# Pairing a minibinder with the edge of a hotdog domain

An exposed β-strand beside a helix poses two chemical problems. A binder must satisfy the strand's backbone hydrogen bonds while fitting side chains against a neighbouring surface of mixed polarity. Here that site belongs to an acyl-ACP thioesterase N-terminal hotdog domain-containing protein from Bacteroidota.

Target sequence: MTTFTQRISVSFEDLDELEHVNNVRYLFWVQEIAKAHWQSLAPEALQQEYLWVVLSHYIEYKHSAVLGDVIELKTYVEKSEGVTSVRIVEMFHVPSGKLVVKATTNWCLLQAETKRPARIPQSIYQLFHN

Starting minibinder of 80 residues: MEKRPVLIEVKFSKEEELLRLYLYLHPDGPNPKPGLITIFKIYGLKVTRKEIQEFVDFMAAYVKKEIPNAEITVKKDLEF

A model of the two together, with the target as the first chain:
Amino acid sequence: MTTFTQRISVSFEDLDELEHVNNVRYLFWVQEIAKAHWQSLAPEALQQEYLWVVLSHYIEYKHSAVLGDVIELKTYVEKSEGVTSVRIVEMFHVPSGKLVVKATTNWCLLQAETKRPARIPQSIYQLFHN
Amino acid sequence: MEKRPVLIEVKFSKEEELLRLYLYLHPDGPNPKPGLITIFKIYGLKVTRKEIQEFVDFMAAYVKKEIPNAEITVKKDLEF
């Protein structure tokens, strides 16, 4: 299982009027870390041949975060079968270690040229499931 | 350019602690199905009408970016 990690410092632009991280902002981060993980692993040729689109998100908001908090994002692909992958993103408050958000996202692989769903080839499968 | 109907359906249940957003890209078709489903499980956190509107606005902005000629309708079923 290949895990990818990033850290984000909460800035003023991430906040709602209650001075907590806007819950919509977490959804943006979920999508951005998934893209970064794919780009970190996939050769340029695969990135040009295939696209990923979201079919669904299930997001659990367990705790809030505030200005100046450091959030550690951790992501991995839990399962890949047929044309879809299940991705987990976990976001932890540093230094407390509390789980702030957990997201489960279903991604669908598309052939970039046709925009049709594509069966996940072994070359992609092995990037995430070594 | 002709307007393209898009429906954002929002359902909230305090009892279930769930906020559901469904994006329908073909809402006027014979068997409309959502093209994107987003579900938020909210453990004891307070959800306000303003916060729900912020999720709607985020999704609407996303739709307008991808489909500039979208005509967006929002349907809400909120149970606090």

All structures and binding outcomes here are computed, not measured.

The binder's third strand pairs with target H57, I59 and Y61, while its first helix meets target E17, N22, N23, V24 and L27. Each trial alters the incumbent, the best design so far, and is compared with it. Changes always refer to the binder.

## I42F+E66L

Strand residue I42 only grazes target Y61, and helix residue E66 has no steady partner. With I42F+E66L, the binder's predicted hold tightens greatly, making this the incumbent. F42 packs against target N23 and Y61, while L66 makes no lasting contact. The ring plausibly fills space that isoleucine cannot reach, although neither change is tested alone.

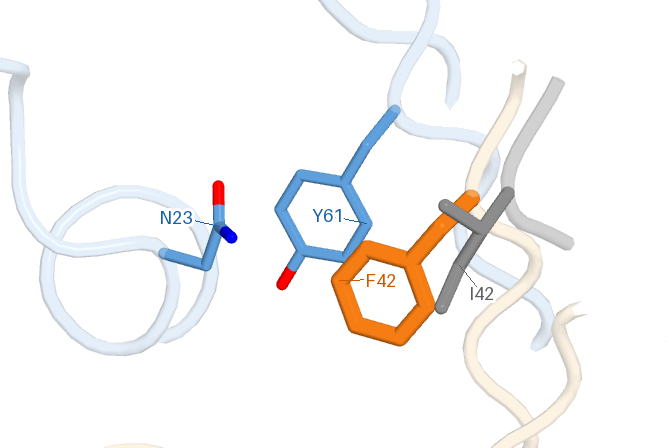
I42F beside target N23 and Y61, with the old side chain gray, the new one orange and target residues blue. Here and below, any dashes link polar atoms that lie close in one sampled model; the discussion ignores those that don't recur across predictions.

## Y43L+L45R

In the loop after the binder's strand, Y43 touches target E60 and K62 and hydrogen-bonds to E60 and the Y61 backbone. L45 rests on target Y61 and H63. Predicted binding goes down with this pair. L43 keeps only the K62 contact, and R45 forms a salt bridge with target D16, which apparently cannot repay the lost packing and hydrogen bonds.

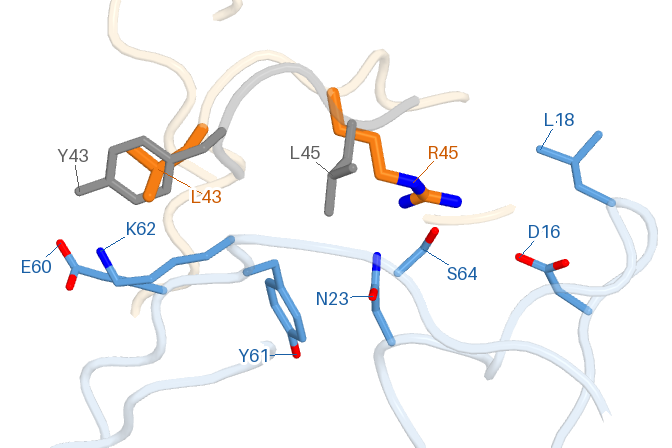
Y43L+L45R among target D16, E60, Y61 and K62.

## I37H+F42Y

Strand residue I37 makes backbone hydrogen bonds with target L55 and H57, and F42 touches target N23 and Y61. The variant is modelled as a severely compromised binder. H37 preserves the pairing and adds target S56, whereas Y42 retains only Y61. Either new polar group may be costly to shield from water, but the contacts do not explain so large a loss.

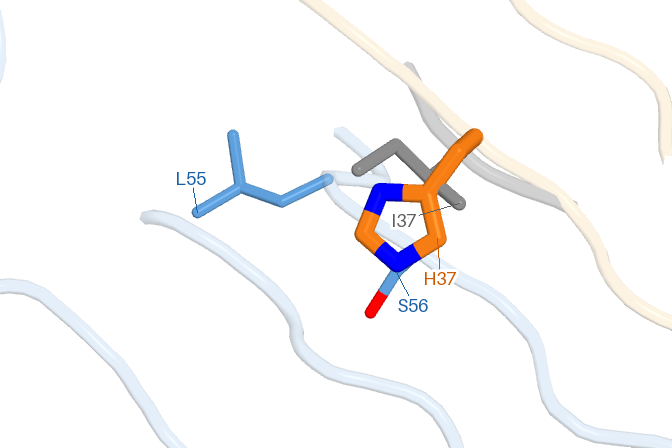
I37H beside target L55 and S56.

## E51H

Helix residue E51 hydrogen-bonds to target N23 but lies near the like charge of target D16. Taken on its own, E51H appears neutral for predicted binding, and the incumbent stays. H51 trades N23 for packing and a hydrogen bond with D16, so relief of repulsion may balance the bonds surrendered.

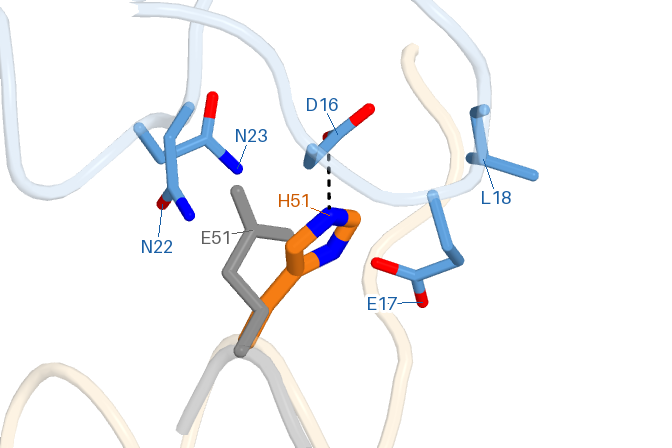
E51H near target D16, E17 and N23.

## I37L+Y43F+F58Y

I37 pairs with target L55 and H57, Y43 hydrogen-bonds to target E60, and helix residue F58 covers target V24, L27 and F28. So changed, the binder is expected to bind less strongly. L37 loses the backbone bond to L55, F43 loses the bond to E60, and Y58 exchanges F28 for a hydrogen bond with target Q31. Any of these losses could contribute.

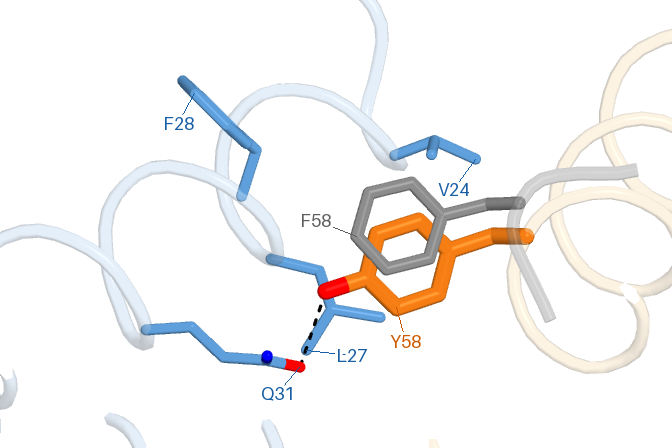
F58Y against target V24, L27, F28 and Q31.

## I37V+E54L

I37 meets the target through its backbone, while helix residue E54 hydrogen-bonds to target N22. With I37V+E54L, the modelled hold loosens. V37 keeps the pairing, but L54 merely brushes target N22 and V24, and binder L45 leaves target H63. Leucine's side chain cannot accept a hydrogen bond, which may account for part of the decline.

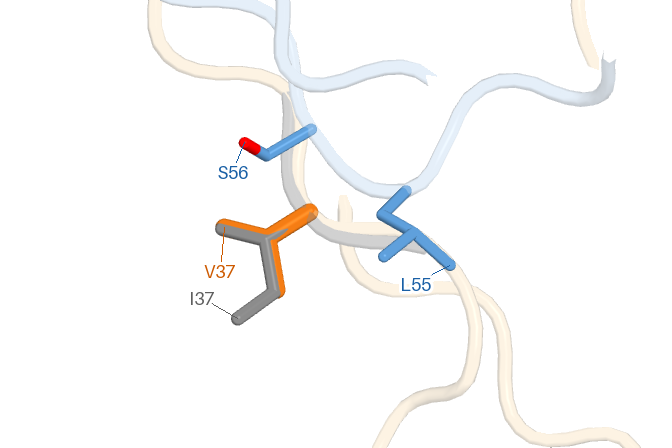
I37V beside target L55 and S56.

## I37S+E54N+Y62V

This trial revisits the strand pairing at I37 and the bond from E54 to target N22, adding helix residue Y62, which skims target V54. Predicted binding goes down sharply. S37 still pairs, but N54 scarcely reaches the target, V62 has no steady partner, and binder F42 loses target N23. Besides the missing N22 bond, smaller side chains may support the binder's fold less well.

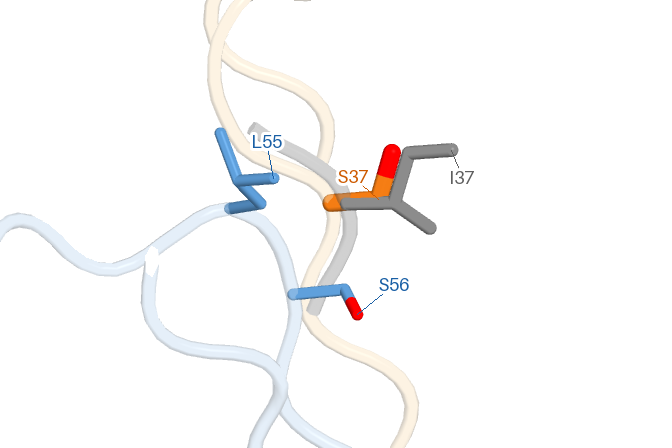
I37S beside target L55 and S56.

## K41A+E54D

Strand residue K41 lies against target Y58 and E60 and pairs with the backbone of target I59 and Y61. E54 supplies the bond to target N22. The variant behaves computationally as a much weaker binder. It has no reliable placement on the target, so new contacts cannot be assigned. Shortening both side chains may undermine the strand and helix contacts together.

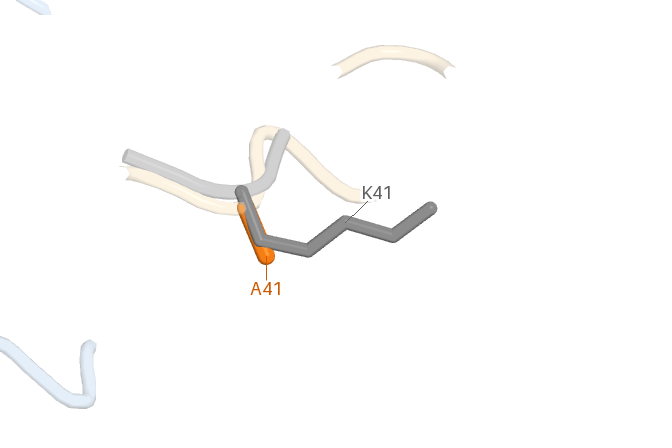
K41A with the old binder laid onto the new pose and no target residue close enough to draw.

## G29E+L45S+I67V

Of these loop residues, only L45 steadily touches the target, at Y61 and H63. Taken together, the changes appear to favor predicted binding, and all enter the incumbent. None of the new residues makes a stable contact. Binder F55 gains target Y61, while F42 loses target N23 and Y43 loses its backbone bond to Y61. The contacts do not explain the gain, which might arise within the binder's loops.

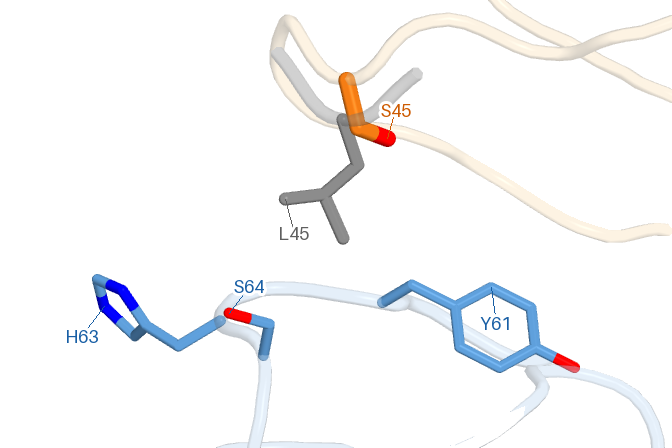
L45S near target Y61, H63 and S64.

## L36E+I39M

On the binder's strand, L36 packs against target V54 and L55, while I39 touches target Y58 and pairs with H57 and I59. With these changes, the binder is expected to bind far less strongly. M39 preserves its predecessor's contacts, but E36 keeps only V54. A carboxylate against a nonpolar patch is the likelier culprit, though the flexible methionine may contribute.

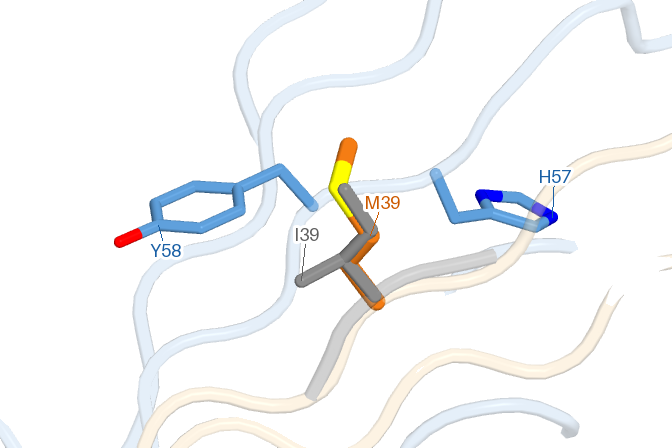
I39M beside target H57 and Y58.

## F40I+F42Y+F58Y

Strand residue F40 spans target L27, I59 and Y61, F42 touches Y61, and F58 covers target V24, L27 and F28. The predicted hold is essentially unchanged, so the incumbent stays. I40 and Y42 each touch only Y61, and Y58 keeps V24 and L27. Both tyrosines are tolerated here, which casts suspicion on their companion changes in earlier trials, although the surrounding sequence now differs.

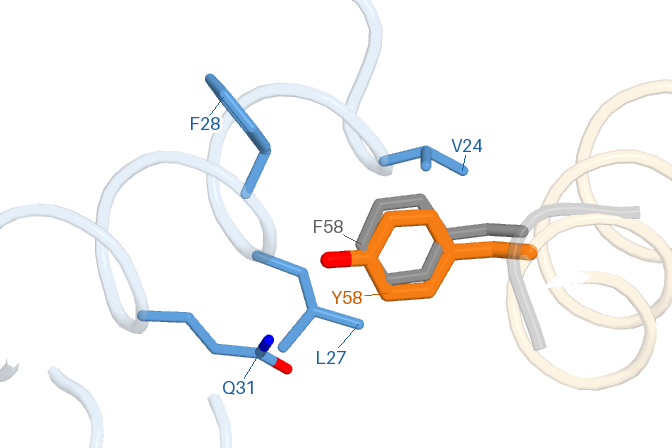
F58Y near target V24, L27, F28 and Q31.

## F42N

The ring of binder F42 rests against target Y61. With asparagine in its place, computed binding goes down steeply. N42 still touches Y61, but binder F55 shifts from Y61 to target L27, Y43 loses target K62, and F58 gains target Q31. This isolated change suggests that position 42 needs a large, mostly nonpolar surface that a small amide cannot supply.

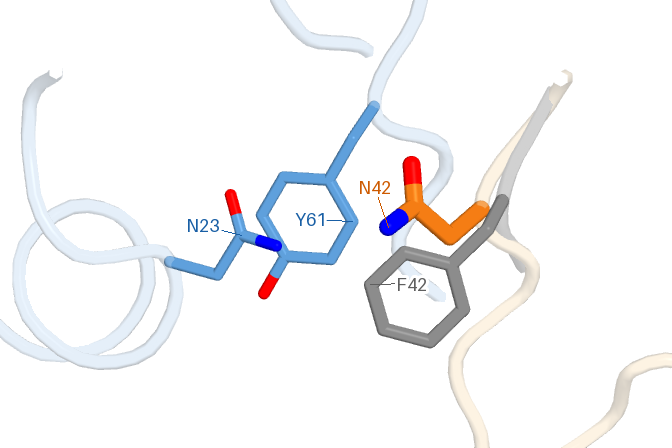
F42N beside target N23 and Y61.

## F55L+E79P

Helix residue F55 touches target N23, V24 and Y61, whereas E79, in the fourth strand, has no steady partner. The variant is modelled as equivalent to the incumbent and is not retained. The leucine keeps only V24, and P79 stays unengaged. New contacts from binder F58 to target Q31 and binder Y62 to target V54 may compensate.

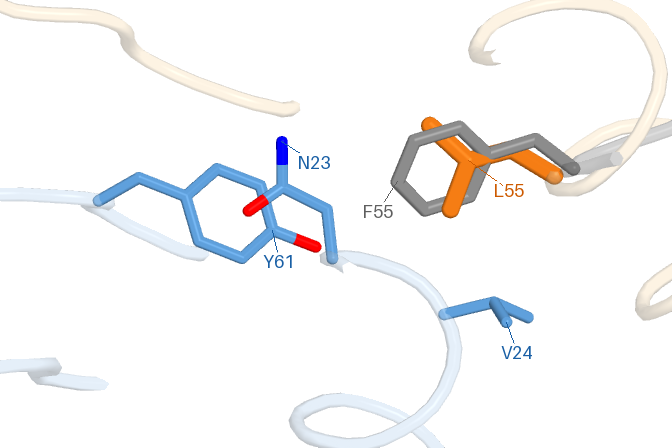
F55L among target N23, V24 and Y61.

## T38Y

Strand residue T38 touches only target H57. Taken on its own, T38Y appears to favor binding in the prediction, and it joins the incumbent. Y38 keeps H57 and reaches target L27, probably helping by bridging the target's strand and helix. The binder's helix also gains packing, with E54, F55 and F58 meeting target V24, L27 and Q31, respectively.

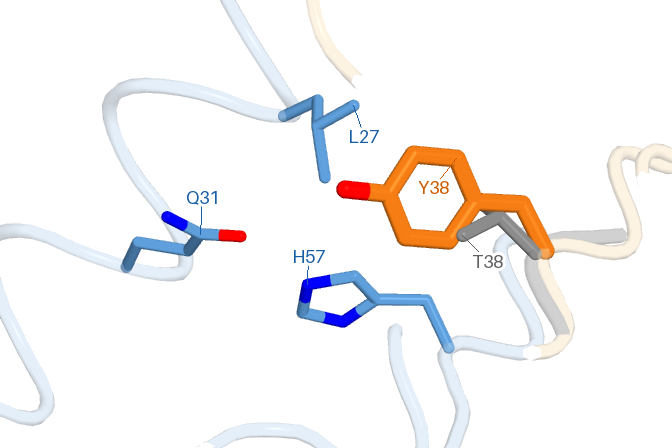
T38Y near target L27, Q31 and H57.

## K46E+E51N+F55L

Loop residue K46 has no regular partner, E51 hydrogen-bonds to target N23, and F55 touches target N23, V24, L27 and Y61. The changed binder is expected to bind about as strongly, leaving the incumbent in place. N51 makes only glancing contacts, and the leucine keeps N23 and V24. Binder K50 loses its salt bridge to target E17, but T48 hydrogen-bonds there and E46 meets target L18, perhaps offsetting the losses.

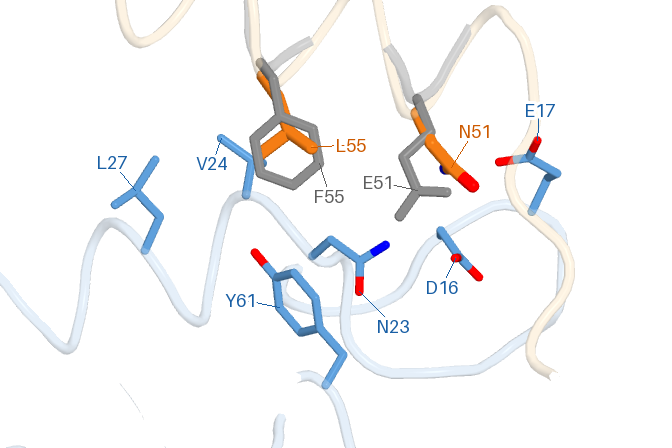
E51N+F55L among target D16, E17, N23, V24, L27 and Y61.

## Y38W+F55I+N69G

Y38 bridges target L27 and H57, F55 spans the target's helix and Y61, and loop residue N69 has no steady contact. The modelled hold is about the same, and the changes are set aside. W38 adds target V54 and S56, while I55 keeps only target V24. Binder L36 and E51 lose target V54 and N23, respectively. The larger ring may make up for contacts lost elsewhere.

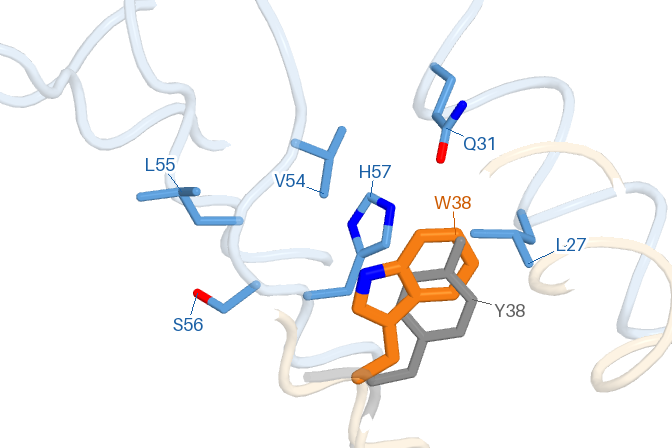
Y38W among target L27, V54, S56 and H57.

## I39G+F58L+L66V

I39 lies against target Y58, F58 covers target V24, L27, F28 and Q31, and L66 now reaches target V53. Predicted binding goes down. G39 keeps its backbone bonds but loses Y58, L58 retains only V24 and L27, and V66 no longer holds V53. Neighbouring binder residues also lose contact with the target's helix, suggesting a cumulative cost from reduced packing.

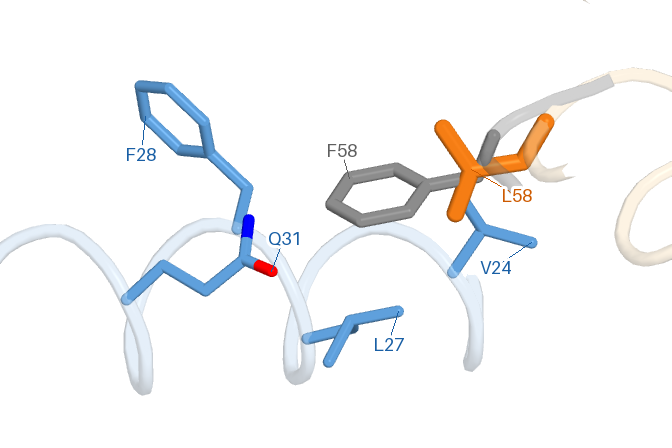
F58L against target V24, L27, F28 and Q31.

## K41I+F55L

K41 lies along target Y58 and E60, while F55 touches target N23, V24, L27 and Y61. The variant behaves in the prediction as a compromised binder. I41 preserves the packing and backbone bonds, but the leucine keeps only V24, and binder E51 and E54 lose N23 and V24, respectively. Because F55L is tolerated in other combinations, removing the positive charge beside E60 is the likelier cause.

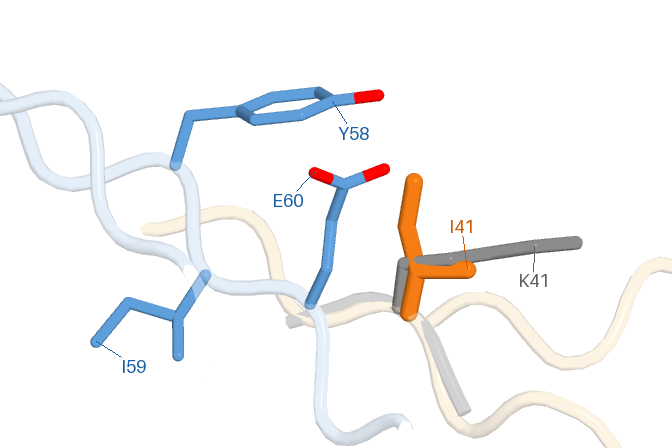
K41I beside target Y58, I59 and E60.

## L18K+K65E

Neither L18, in the binder's second strand, nor K65, in its helix, steadily touches the target. Together the changes appear neutral for computed binding and are not kept. K18 grazes target Y58 as binder K41 leaves it, and E65 remains unengaged. Both positions are probably too peripheral to matter much.

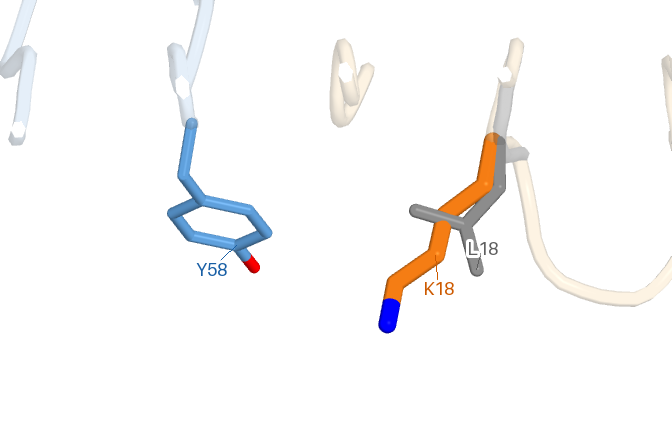
L18K near target Y58.

## What the predictions favor at this site

The best design carries G29E+T38Y+I42F+L45S+E66L+I67V. It is predicted to bind far better than the start, with a confidently modelled interface.

Final sequence: MEKRPVLIEVKFSKEEELLRLYLYLHPDEPNPKPGLIYIFKFYGSKVTRKEIQEFVDFMAAYVKKLVPNAEITVKKDLEF

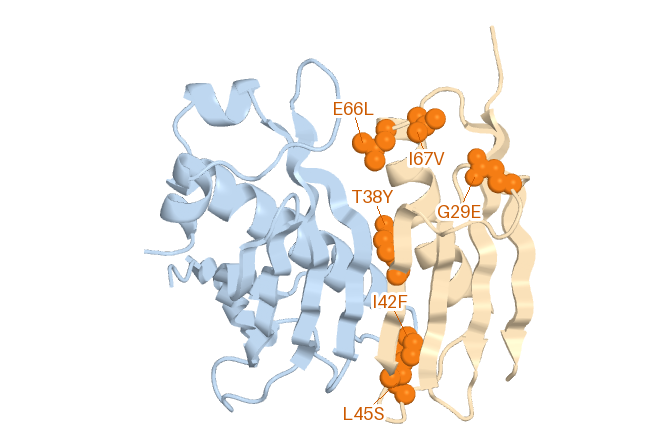
The final complex, with the target pale blue, the binder pale orange and side chains that differ from the start as orange spheres.

The predictions favor a binder strand whose positions 37, 39 and 41 pair with the target backbone from L55 to Y61. The clearest side-chain preferences are aromatic: tyrosine at 38, bridging target L27 and H57, and phenylalanine at 42, against target Y61. Combined changes suggest keeping nonpolar L36, I37 and I39, and a lysine at 41 beside target E60. Every variant replacing I37 fares worse, though none isolates it.

On the binder's helix, the predictions favor glutamate at 54 for target N22, an aromatic ring at 58 over target V24 and L27, and possibly Y62 and L66 against target V54 and V53. Binder position 51 accepts other polar residues, and positions 40 and 55 can accept smaller nonpolar ones in some combinations.

The predictions disfavor a small polar residue at 42 and, less certainly, a charge at 36, loss of the lysine at 41 or tyrosine at 43, and trimming several packing side chains at once. Backbone pairing survives in many variants with weaker predicted binding, so this target appears to require well-fitted side chains along with the paired strand.